Interviewer: The target is a bacterial DUF1579 domain-containing protein: MITLLFTTSLVQASQTPACNTEQHRAFDFWLGNWQVFKADGSLAGSNRISLAQNGCVLTEQYRTPGGFNGQSLNMFDSNRGLWHQTWVDNSGSLLLLEGNIVDNDMLLSGAITTAEGEVQQQRIRWTPNQDGSIRQHWQAQMADGNWVTLFDGLYKKVADHNKEGN

The starting nanobody, numbered sequentially, is: QVQLVESGGGLVQPGGSLRLSCAASGFFFRQYSMNWYRQVPGQGLEWVTSISSNGSTKYADSVKGRFTVSRDNPKSTVSLQMNSLKPEDTGVYYCMAEIEAFGDNKHWGQGTQVTVSS

Designer: All structures and binding effects here are computed, not measured.

Interviewer: What does F28Y do in CDR1?

Designer: Computed binding goes up, making this the working design. Either ring rests on target Ile112. The added hydroxyl shows no bond here, but binder Arg30 gains one to target Ser91's backbone, so the benefit may be indirect.

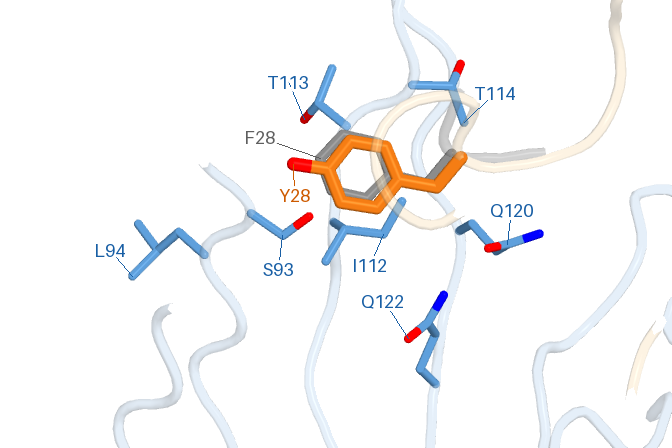
F28Y, old side chain gray and new orange, with target Ser93, Leu94 and Ile112 in blue. The close-ups each come from a single predicted structure, whose polar contacts are dashed; the text follows the consensus of the predictions, so the two can differ.

Interviewer: And R30I, S53T and F102Y, one in each CDR?

Designer: The variant is predicted to bind worse. Binder Ile30 lacks arginine's hydrogen bonds, while Thr53 stays on target Ser91. Binder Tyr102 gains target Trp138 but loses Val36 and Gln136. No single mutation can be blamed.

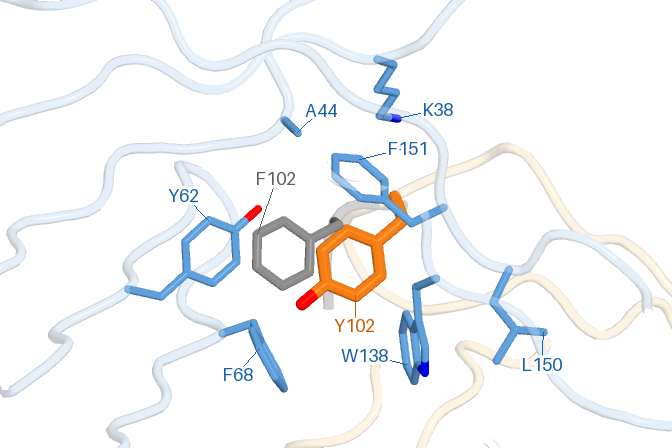
F102Y with target Tyr62, Trp138 and Phe151.

Interviewer: What about N54G in CDR2, with G103Q and D104E in CDR3?

Designer: Predicted binding improves, and all three carry forward. Binder Gly54 gives up a hydrogen bond to target Asn90, and Gln103 only grazes the target. Binder Glu104 stays against target Lys38, a complementary charge, and Phe151, but lacks aspartate's hydrogen bonds. These contacts leave the gain unexplained.

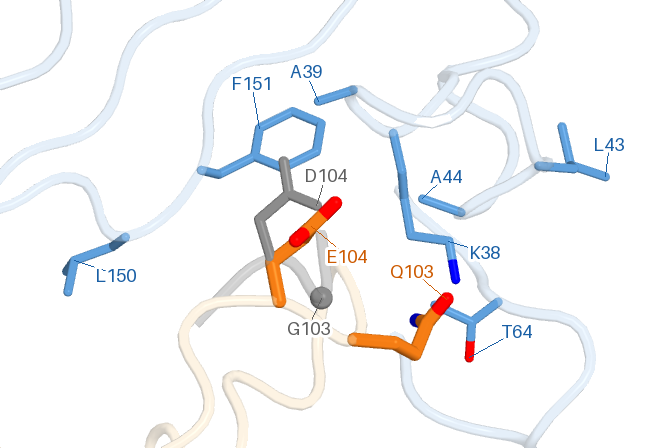
D104E and G103Q with target Lys38, Ala44 and Phe151.

Interviewer: How do Y28N, Q31M and N105I fare?

Designer: Computed binding drops sharply, with no reliable pose. The variant removes the ring on target Ile112 and the amides that bond to target Gln122 and Thr149's backbone. Methionine and isoleucine side chains cannot replace such bonds.

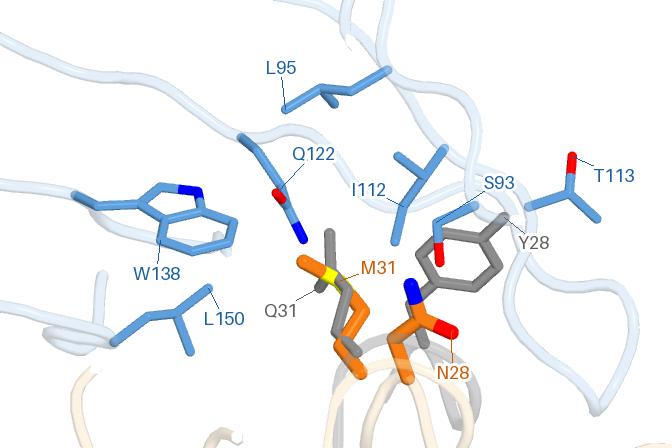
Y28N and Q31M with target Ile112, Gln122 and Trp138.

Interviewer: Suppose the mutations are G54S, E100D, F102Y and Q103G?

Designer: Predicted binding is far worse, and the placement is uncertain. In the working design, Glu100 lies on target Phe68, and Phe102 sits among Val36, Ala44, Tyr62, Trp138 and Phe151. A shorter acid or a hydroxyl in that largely nonpolar patch might fit poorly.

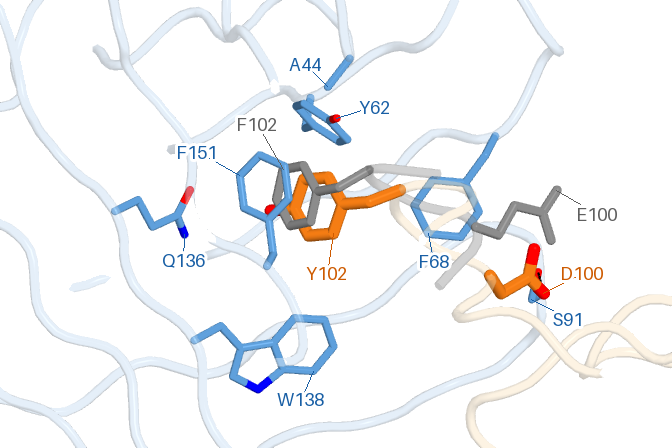
F102Y and E100D with target Tyr62, Phe68 and Phe151.

Interviewer: What happens with Q31L, Q103Y and E104D?

Designer: Computed binding falls steeply, leaving no trustworthy pose. Leucine cannot keep binder Gln31's bond to target Gln122, tyrosine adds bulk near target Ala44, and aspartate shortens the reach toward target Lys38. Their effects cannot be separated here.

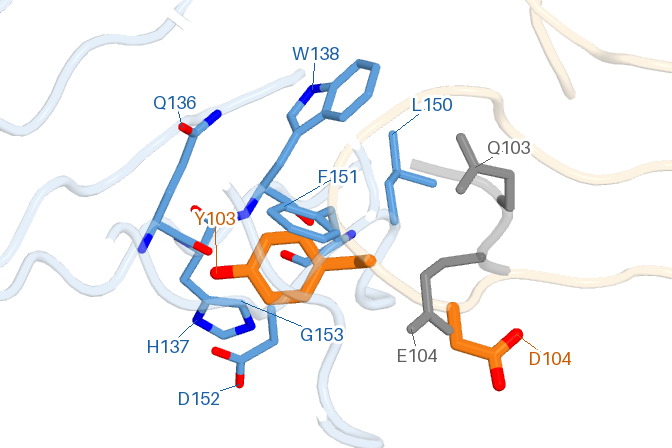
Q103Y and E104D, overlaid on the earlier pose, with target Trp138, Leu150 and Phe151.

Interviewer: And A101W alone, in CDR3?

Designer: It is predicted to bind much worse. Binder Ala101 touches target Phe68 and bonds through its backbone to Tyr62. Tryptophan yields no dependable pose, perhaps because its rigid double ring cannot fit there.

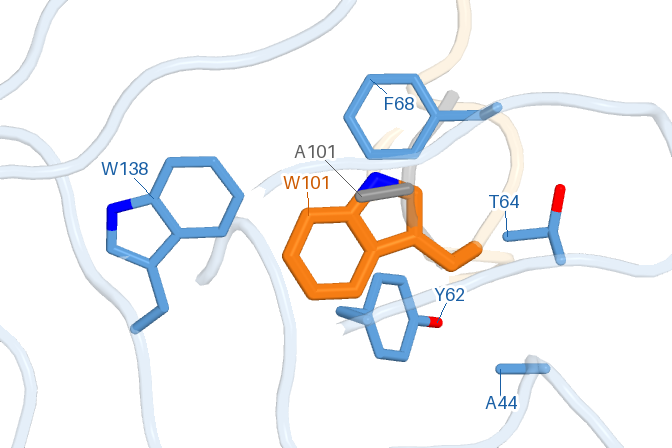
A101W, overlaid on the earlier pose, with target Tyr62, Phe68 and Trp138.

Interviewer: What comes of G26N, S53T, I99K and A101P?

Designer: A large loss in computed binding, without a credible pose. Lysine puts a charge where binder Ile99 meets target Trp138 and Leu150. Proline and asparagine could distort backbones that bond to target Tyr62 and Gln120, respectively. Binder Ser53 has little contact to lose.

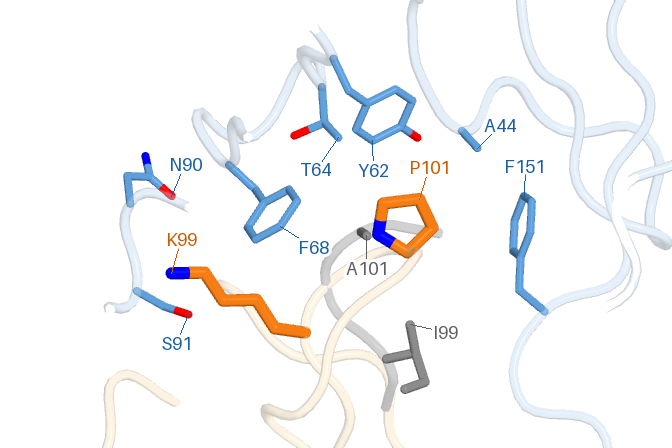
A101P and I99K with target Tyr62, Phe68 and Phe151.

Interviewer: How about Y28E, G54R and F102Y?

Designer: Computed binding goes down. Binder Arg54 adds a bond to target Gly66's backbone, and Tyr102 adds one to Gln136. However, binder Glu28 keeps only target Ile112, losing Ser93 and Leu94, and binder Gln31 loses its bond. New hydrogen bonds do not guarantee a gain.

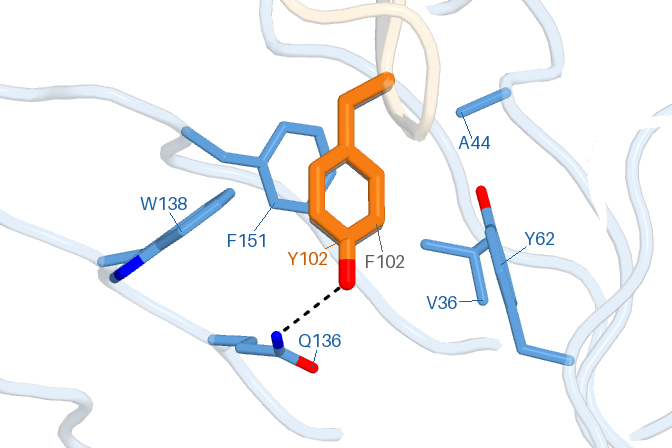
F102Y with target Tyr62, Gln136 and Phe151.

Interviewer: What does F102I do by itself?

Designer: Predicted binding holds about steady, so the working design stands. Isoleucine retains only target Ala44 and Phe151, suggesting that the ring's wider contacts are dispensable.

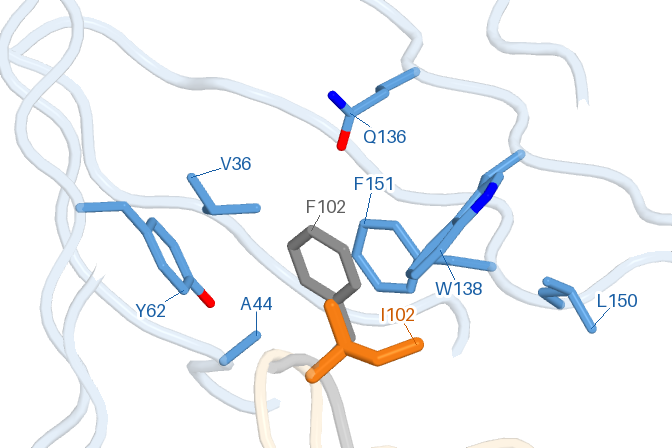
F102I with target Ala44, Tyr62 and Phe151.

Interviewer: And F102V?

Designer: This variant is predicted to bind better and becomes the working design. Valine touches just target Phe151, while binder Arg30 gains contact with target Gly92. A compact nonpolar residue may let the loop settle more easily, though the contacts do not establish that.

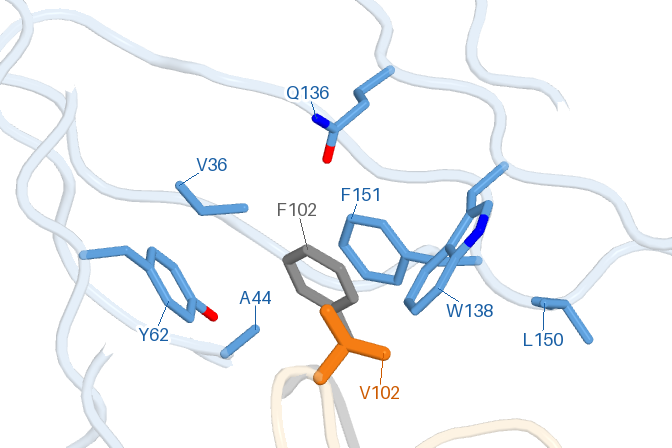
F102V with target Val36, Tyr62 and Phe151.

Interviewer: Where do Y32N, S53I, E100G and N105R lead?

Designer: To much lower computed binding and an unresolved pose. Binder Tyr32 and Ser53 hardly contact the target. Glycine removes the side chain on target Phe68, and arginine may disrupt binder Asn105's fit against target Thr149 and Leu150.

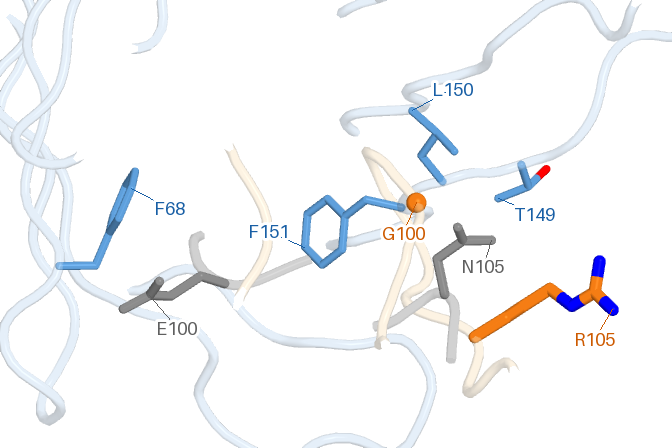
N105R and E100G, overlaid on the earlier pose, with target Phe68, Thr149 and Leu150.

Interviewer: What about the reversal Y28F?

Designer: Computed binding is essentially unchanged, and tyrosine stays. Phenylalanine keeps target Ile112 and adds Thr113 and Thr114, while binder Arg30 loses some packing. In this background, the hydroxyl seems optional.

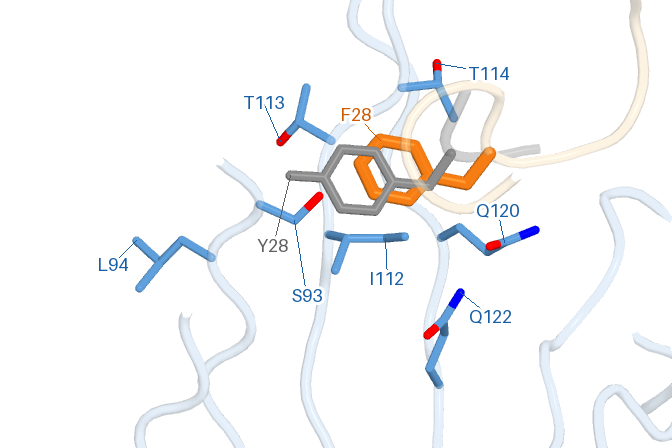
Y28F with target Ile112, Thr113 and Thr114.

Interviewer: And Q103Y on its own?

Designer: Predicted binding plunges, and no convincing pose emerges. Binder Gln103 now hydrogen-bonds to target Ala44's backbone, which a bulky ring probably cannot mimic. This mutation could also account for the earlier loss alongside Q31L and E104D.

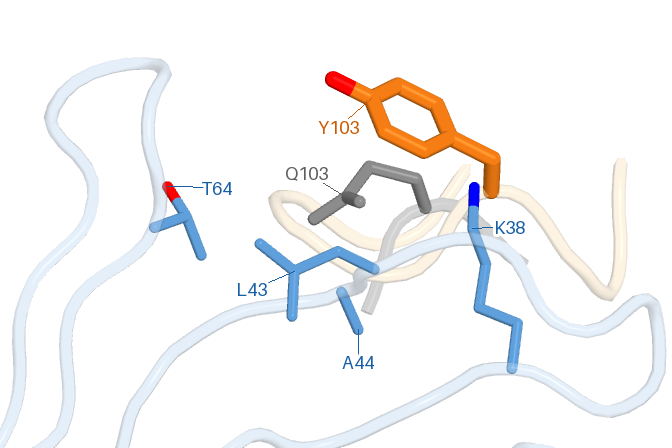
Q103Y, overlaid on the earlier pose, with target Lys38, Leu43 and Ala44.

Interviewer: What follows from R30I, S53T, I99L and A101M?

Designer: Computed binding rises, and all four join the working design. Binder Met101 keeps target Tyr62 and Phe68 and reaches Trp87 and Trp138, plausibly flexing where tryptophan cannot. Binder Leu99 preserves isoleucine's contacts, while Ile30 and Thr53 lie on target Ser93 and Ser91. CDR1 gains backbone bonds to target Ala115 and Gln120, though binder Gln31 loses Gln122. The credit is shared, and R30I and S53T also appear in a variant that fares worse.

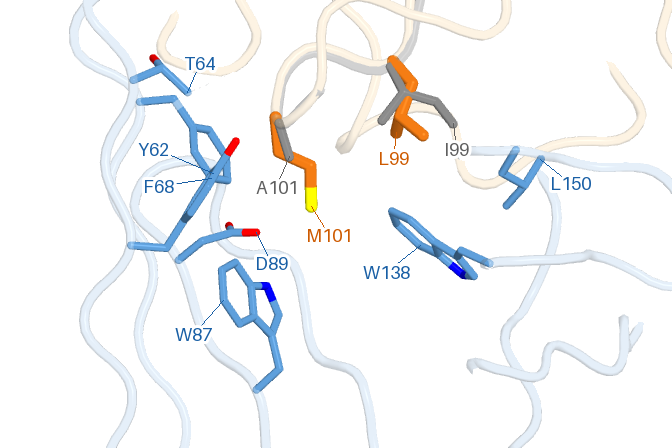
A101M and I99L with target Phe68, Trp87, Trp138 and Leu150.

Interviewer: And Y28N, V102N and Q103F?

Designer: The variant is predicted to bind far worse and cannot be placed reliably. Small polar amides replace the binder's packing on target Leu95, Ile112 and Phe151, and phenylalanine's ring cannot make the bond to target Ala44.

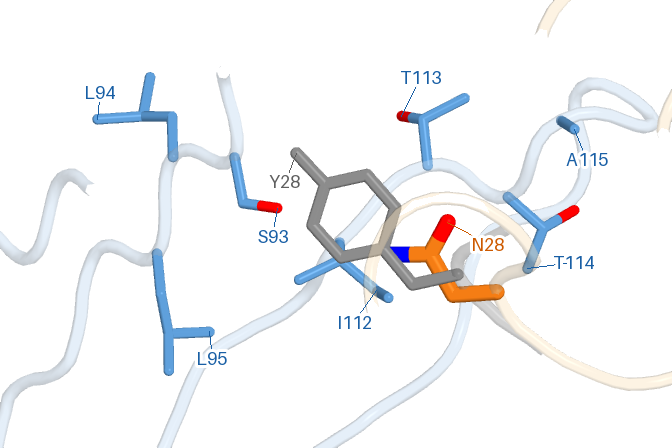
Y28N with target Ser93, Leu95 and Ile112.

Interviewer: Which design is best overall?

Designer: The one carrying F28Y, R30I, S53T, N54G, I99L, A101M, F102V, G103Q and D104E. It has a confident modelled interface and is predicted to bind far better than the start.

Its sequence is: QVQLVESGGGLVQPGGSLRLSCAASGFYFIQYSMNWYRQVPGQGLEWVTSISTGGSTKYADSVKGRFTVSRDNPKSTVSLQMNSLKPEDTGVYYCMAELEMVQENKHWGQGTQVTVSS

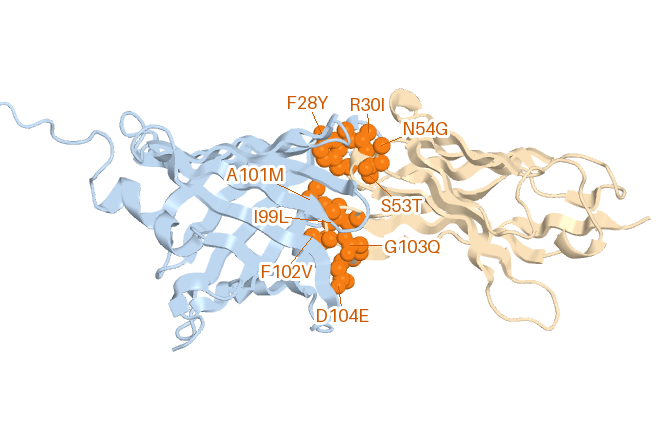
The final complex, target pale blue and binder pale orange, with mutated side chains as orange spheres.

Interviewer: What does this target want from a binder?

Designer: The predictions favor an aromatic residue at binder position 28 against target Leu95 and Ile112, with nearby CDR1 backbone bonds to Ala115 and Gln120. In CDR3, they favor nonpolar side chains: leucine or isoleucine at 99 on target Trp138 and Leu150, flexible methionine at 101 among Phe68, Trp87 and Trp138, and compact valine at 102 on Phe151. Polar residues follow, with binder Gln103 bonding to target Ala44, Glu104 beside Lys38, and Asn105 bonding to Thr149.

They argue most clearly against tryptophan at binder position 101 and tyrosine at 103. Small polar or acidic residues at 28, lysine at 99 and tyrosine at 102 also look unfavorable, though only on evidence from combined mutations.